Biochemist: The target is a VRR-NUC domain-containing protein from Eubacteriales.

Target sequence: MKINKETQEQIAIMDWCRWQENHYPELKMIFHIVNEGKRSSRVGVELQKMGMKRGIPDICLPVPNAEYHGLYIELKADKTKRISKEQKEWLEKLSSYRYKAVRANGADEAIGIIKEYLNIKERW

Starting binder: MEEARREIIENKRESLERMLREGRREMTFALLSSAILSLPDRELEELFRELEEIFREGREYISYGGRVYRVLLKRVGRYTFRVKLEEVPPEEAQ

In silico complex, binder last:
């Protein structure tokens, strides 16, 4: 098992964004916030001193819309997965600063959130 | 490549039945198996073109719970597809 489910969903989201970016240039701005991965205790301490923080959402679209300053998505493989305390706190704090900060269960839900955020009206 | 094609179709049938059990008629998914990720670009594009052609005209069907559904497939990424299931009269699936 080389690619876990959450990673597969993350790839699907970015794959969709990349495919659509010529029609919706705002999608070029989306990025994955890398905060996962094994590392030594020493490297972990160094990264924290450089400002790495636990629980930051997985996806950022730093493009404002009429209501919000940007979009953050905490991605989970499906609805059965738990959100950590740090992840929950980040979503609440980002929302208090007028970002749209939400959880998405899988790529289909995340893509729907992005479409709504950017008013993308693609039909089948 | 023919083995990968057959495996995709068979595995997707199980996924489509799960969709129907859950009451879902549309979803987005990616094909990210080791076999697919290791294909050269030309073979990947041929495989996915063949997949879209199979479903482009809506001539693929799945039966579930005594009902028949047309399977529509649209490519929405390099590895990512959107699938739609439309219930149809059983006679259409001939």

Structural biologist: Every structure, and every verdict on whether binding rises, falls or holds, is computed rather than measured.

Biochemist: Do the binder substitutions L to M at position 32, V to I at 76 and Y to G at 79 weaken or strengthen association?

Structural biologist: They are predicted to weaken it. I76 still meets target W16, but M32 loses target Q8, and G79 keeps only a backbone hydrogen bond to target D15, without the ring's packing. The starting design remains the template.

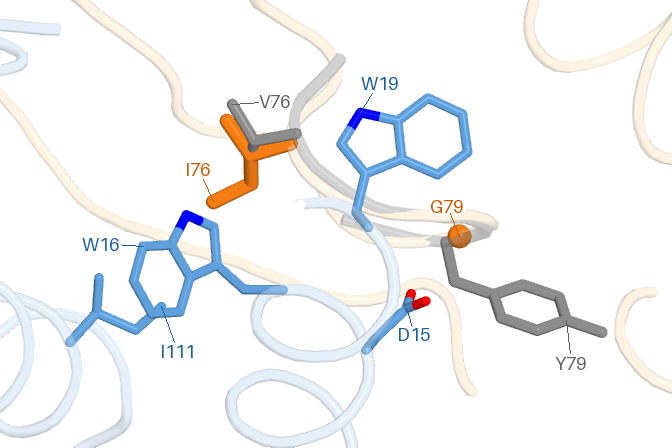
V to I at 76 and Y to G at 79 near D15, W16 and W19, with old side chains gray, new ones orange and target residues blue. Dashes in these pictures mark polar contacts in a single prediction; the description keeps to bonds found in a majority of the models.

Biochemist: If the template acquires M to R at position 27 and L to V at 32, which way does binding move?

Structural biologist: Upward, by prediction, so this becomes the template. Loop residue V32 trades polar target Q8 for I3 while keeping I11, plausibly a better hydrophobic match. R27 only grazes target D108, and neither substitution can be credited alone.

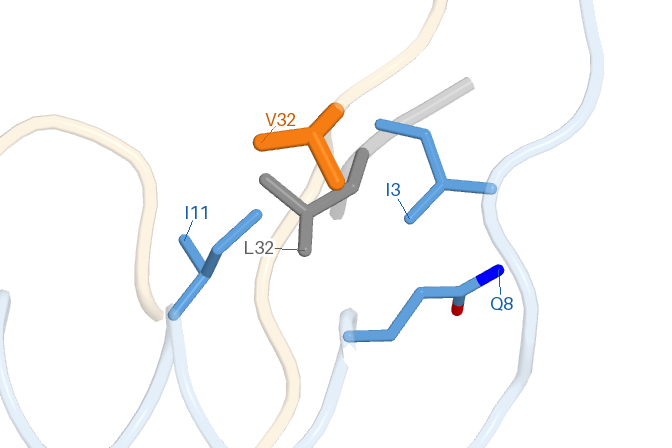
L to V at 32, with target I3, Q8 and I11.

Biochemist: Is the effect of S to M at position 34, R to W at 75 and Y to K at 79 positive, negative or null?

Structural biologist: Strongly negative in the prediction, with no reliable pose. In the template, R75 lies against target W19 and the Y79 backbone bonds to target D15, but what disrupts the fit is unclear.

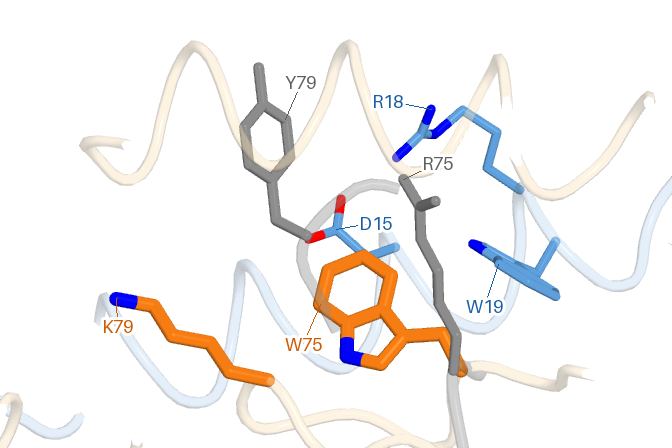
R to W at 75 and Y to K at 79, with target D15, R18 and W19.

Biochemist: Would R to P at position 27 and V to E at 32 compromise the binder's hold?

Structural biologist: Yes, severely, as modelled. E32 abandons target I3 and I11 for Q8, perhaps because charge suits that hydrophobic patch poorly. Proline may also distort the first strand.

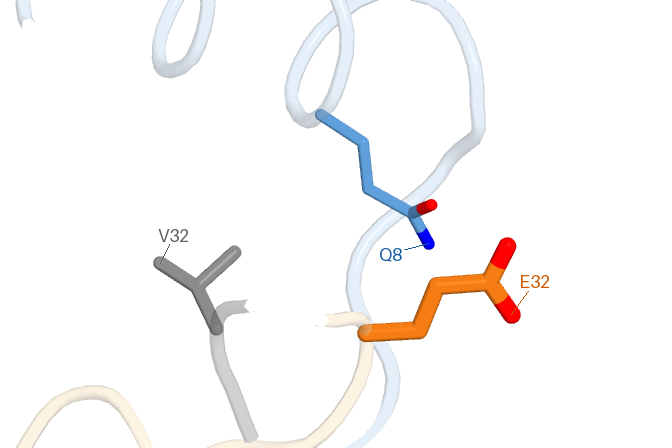
V to E at 32 near target Q8, with the old binder laid onto the new pose.

Biochemist: Are S to E at position 34, L to R at 44 and K to R at 84 a gain or a loss?

Structural biologist: A predicted gain, and the new template. R84 rests on target W124 as lysine does, E34 only brushes target M1, and R44 makes no stable contact. The benefit may be indirect: binder R82 gains a salt bridge to target E122, and binder K74 a hydrogen bond to the target's R123 backbone.

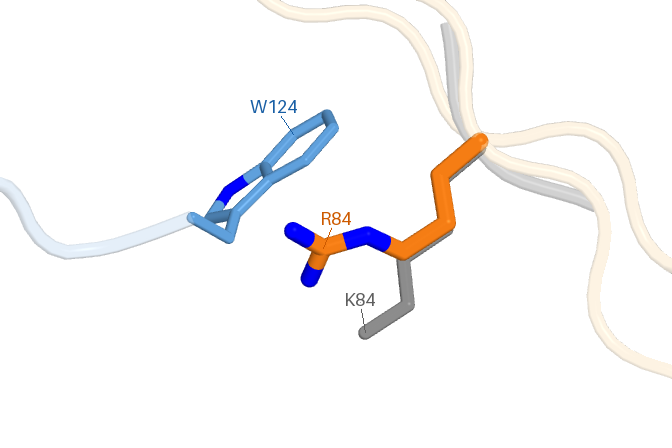
K to R at 84, with target W124.

Biochemist: True or false: E to R at position 10, E to V at 43 and F to A at 48 change binding very little.

Structural biologist: False; predicted binding deteriorates. These helical positions have no lasting target contact, yet binder V32 loses target I3 and binder T28 loses target I111. Removing the large phenylalanine might loosen the fold.

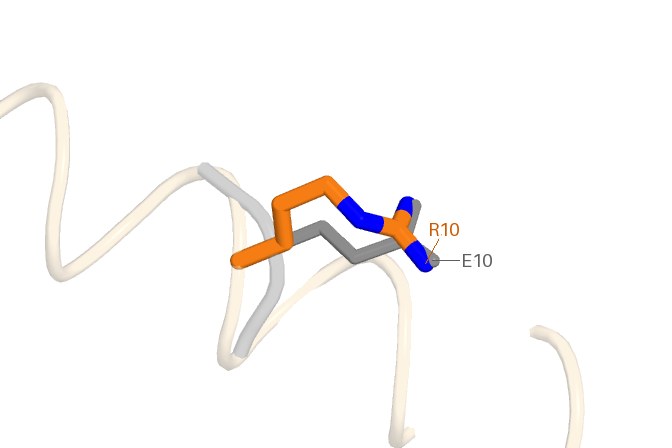
E to R at 10, with no target residue close enough to draw.

Biochemist: Do S to A at position 15, M to A at 19 and V to Y at 68 weaken or strengthen association?

Structural biologist: They strengthen it computationally, and all three enter the template. None contacts the target steadily, but binder R27 gains a salt bridge to target D108. Alanine favors helices and may settle the first one, though the contacts leave the cause open.

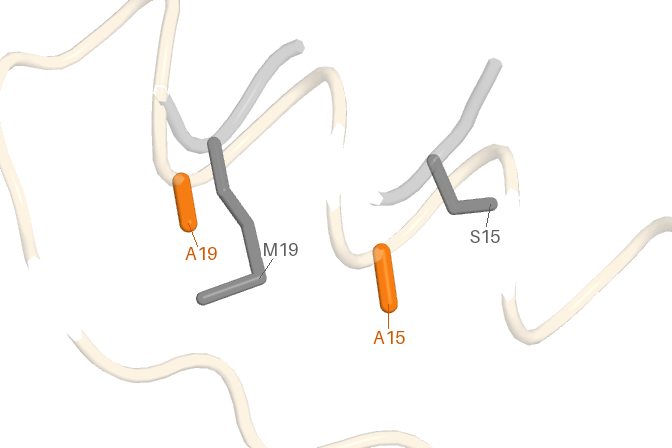
S to A at 15 and M to A at 19, with the old binder laid onto the new pose and no target residue nearby.

Biochemist: Where does binding go with R to L at position 27, L to K at 73 and R to K at 84?

Structural biologist: Sharply downward, in the model. Leucine cannot keep R27's salt bridges to target E9 and D108, and K84 comes off target W124. The pose shifts, pulling binder V32 from its hydrophobic patch.

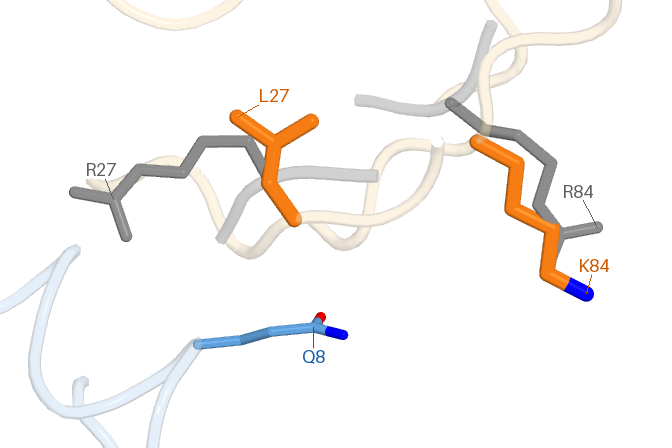
R to L at 27 and R to K at 84 near target Q8, with the old binder laid onto the new pose.

Biochemist: What is the effect on affinity of R to N at position 18, R to E at 75 and R to S at 82?

Structural biologist: Strongly negative, by prediction, and the binder shifts. N18 loses the salt bridge to target E9 and the hydrogen bond to the target's A77 backbone. S82 still touches target W124 but loses E122, while E75 stays on target W19. Shedding positive charge probably hurts against this acidic surface.

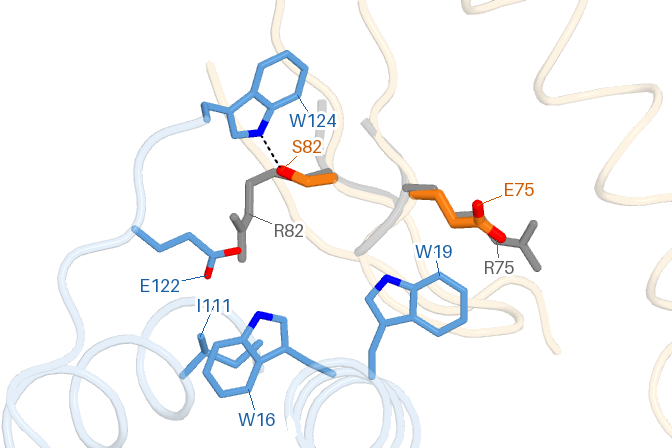
R to S at 82 and R to E at 75, with target W19, E122 and W124.

Biochemist: Would R to Q at position 27 and R to M at 75 compromise the hold?

Structural biologist: Yes, the modelled hold loosens. M75 preserves packing on target W19, while Q27 replaces salt bridges to target E9 and D108 with a hydrogen bond to D108. That suggests charge matters at 27.

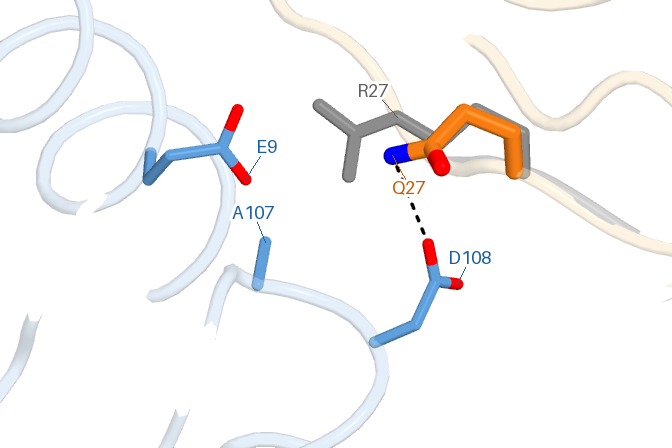
R to Q at 27, with target E9 and D108.

Biochemist: Are A to G at position 30, L to V at 72 and L to E at 73 a gain or a loss?

Structural biologist: A large predicted loss, with no trustworthy pose. The template's A30 sits against target A12, and its L72 against target W124. Trimming both could leave gaps, and glycine may destabilize the strand.

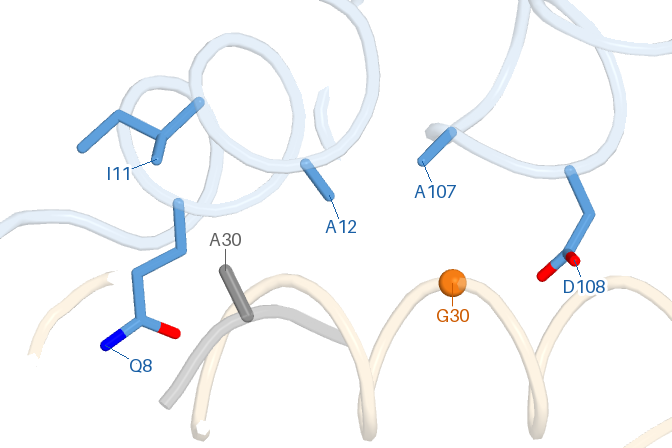
A to G at 30 near target I11 and A12, with the variant laid onto the template's pose.

Biochemist: True or false: V to I at position 32, L to W at 72 and R to K at 78 barely change binding.

Structural biologist: False; computed binding declines. I32 keeps target I3 and I11, W72 keeps target W124, and K78 keeps target D15 and W19. The contacts don't explain this result.

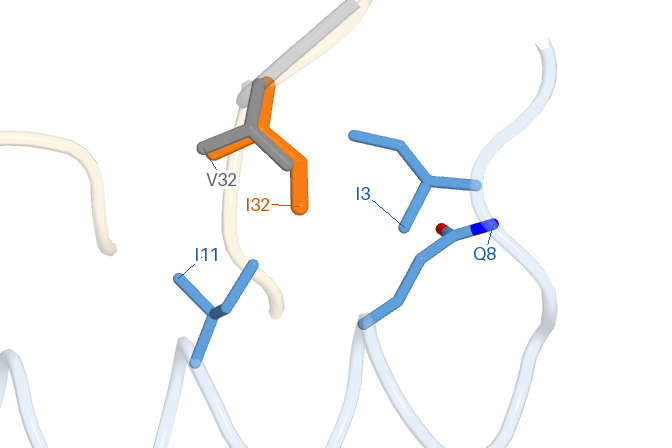
V to I at 32, with target I3, Q8 and I11.

Biochemist: Do K to W at position 74 and V to Y at 76 weaken or strengthen association?

Structural biologist: They weaken it greatly, as predicted. Y76 adds target I111 to its contact with W16, but W74 loses target W124, and binder R82 switches from target E122 to D108. The bulky rings may rearrange this end of the interface.

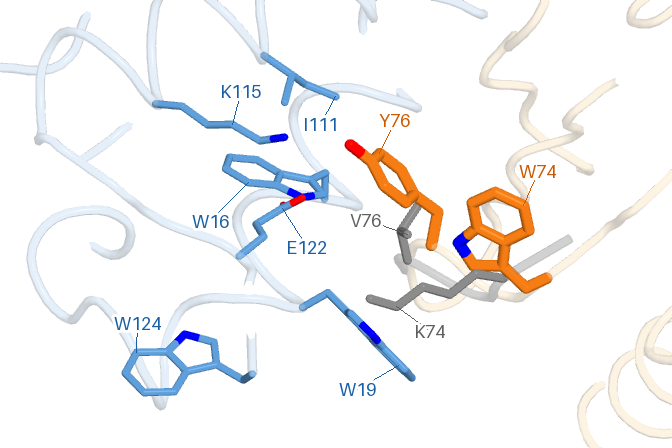
V to Y at 76 and K to W at 74, with target W16, I111 and W124.

Biochemist: Which way does binding move with V to A at position 32, L to A at 73 and Y to F at 79?

Structural biologist: Downward, the model says. A32 keeps target I11 but seems too short to reach I3, and A73 loses a faint touch on target W124. F79 adds packing on target D15, apparently without compensating.

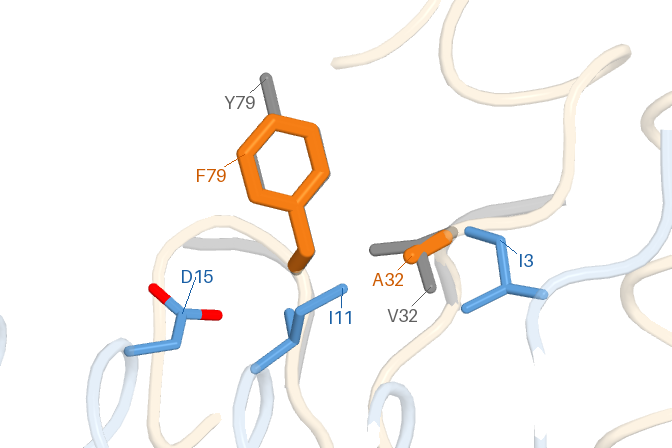
V to A at 32 and Y to F at 79, with target I3, I11 and D15.

Biochemist: Is the effect of V to Y at position 32, E to R at 34 and G to L at 77 positive, negative or null?

Structural biologist: Heavily negative by computation, and the pose is uncertain. Tyrosine may crowd target I3 and I11, arginine may forfeit E34's hydrogen bond to the target's M1 backbone, and leucine could strain the loop.

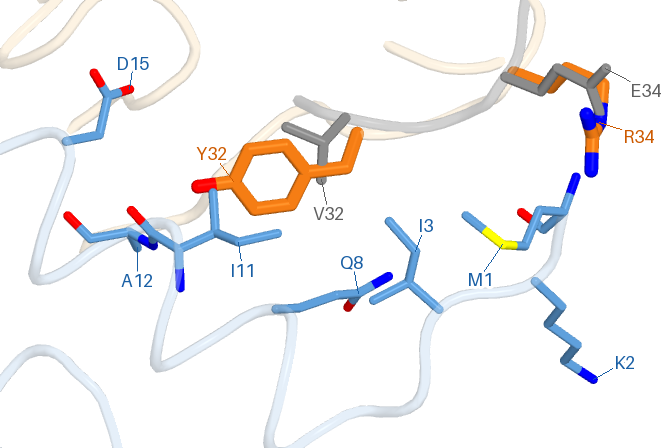
V to Y at 32 and E to R at 34 near target M1, I3 and I11, with the variant laid onto the template's pose.

Biochemist: Would L to Y at position 72, V to A at 83 and R to I at 84 compromise the hold?

Structural biologist: Yes, according to the prediction. I84 still packs against target W124, but Y72 only skims it, as position 83 does before and after. Poorer coverage of that ring may contribute.

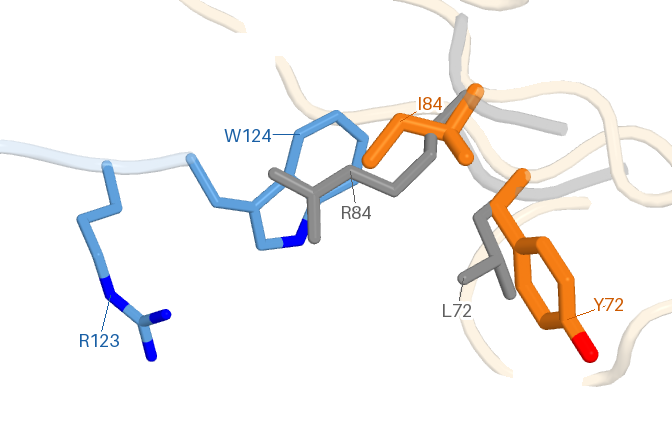
R to I at 84 and L to Y at 72, with target R123 and W124.

Biochemist: Are L to Q at position 73 and R to V at 78 a gain or a loss?

Structural biologist: A predicted loss. Q73 remains marginal at target W124, and V78 keeps target D15 and W19. Binder R18 now approaches target K5, so repulsion is possible, but the cause is unclear.

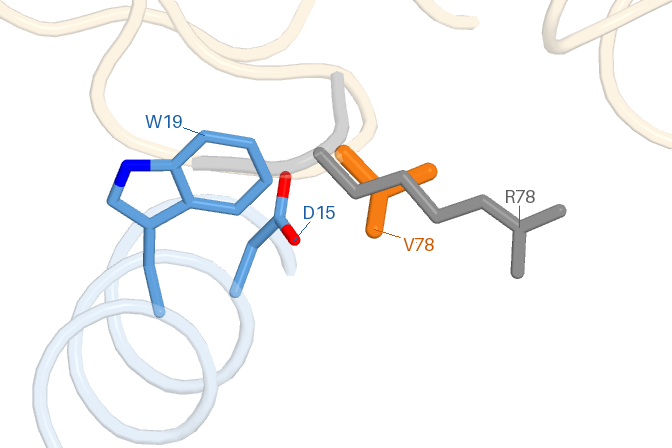
R to V at 78, with target D15 and W19.

Biochemist: True or false: R to Q at position 18, V to T at 32 and R to E at 75 change binding very little.

Structural biologist: False; modelled binding falls steeply. T32 keeps its partners, but Q18 loses target E9 and A77, and E75 hardly reaches target W19. Both variants that replace R18 also carry E75, so those effects cannot be separated.

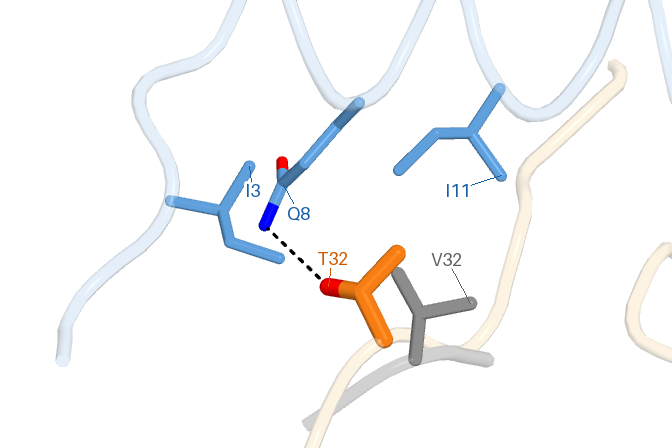
V to T at 32, with target I3, Q8 and I11.

Biochemist: Do E to L at position 26, R to W at 27 and K to R at 74 weaken or strengthen association?

Structural biologist: They are expected to weaken it greatly. L26 stays peripheral and R74 retains target W124, but W27 gives up the salt bridges to target E9 and D108, the likeliest cause.

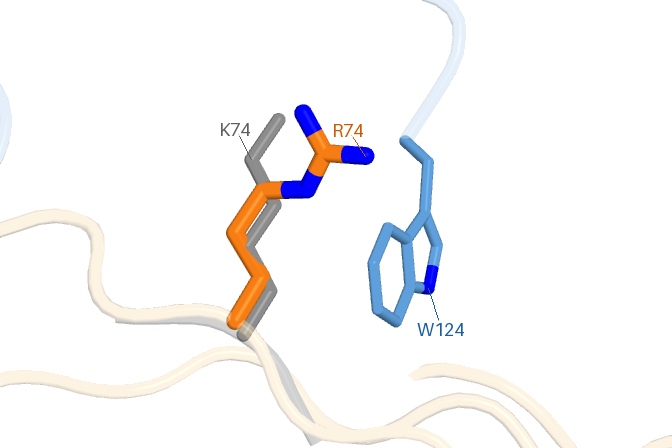
K to R at 74, with target W124.

Biochemist: Which design is best overall?

Structural biologist: The current template, carrying R27, V32, E34, R44, R84, A15, A19 and Y68. Its predicted binding far exceeds the start's, and its interface is confidently modelled.

Final binder: MEEARREIIENKREALERALREGRRERTFALVSEAILSLPDREREELFRELEEIFREGREYISYGGRYYRVLLKRVGRYTFRVRLEEVPPEEAQ

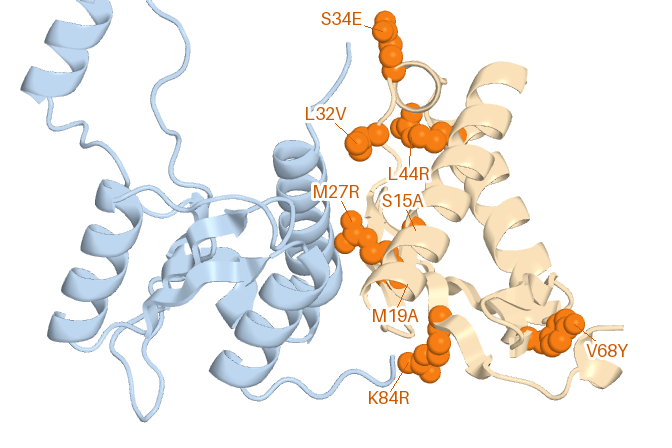
The final complex, with the target pale blue, the binder pale orange and side chains that differ from the start as orange spheres.

Biochemist: What does this target want from a binder?

Structural biologist: The predictions favor arginines facing its acidic residues: binder R18 at target E9, R24 at E109, R27 at E9 and D108, and R82 at E122. They favor compact nonpolar side chains at binder A30, V32 and V76, against target A12, the I3 and I11 patch, and W16 respectively.

Long binder side chains cover the target's tryptophans, with R75 and R78 on W19, and L72, K74, R82 and R84 on W124. Hydrogen bonds tie binder T28 to target D108, binder E34 to target M1, and the binder backbone from 78 to 80 to target D15.

Although substitutions always come in groups here, the predictions argue against removing the charge-paired arginines, putting charge or bulk at 32, or introducing large rings at 72 and 74 to 76. Positions away from the interface also appear to matter, so they deserve similar care.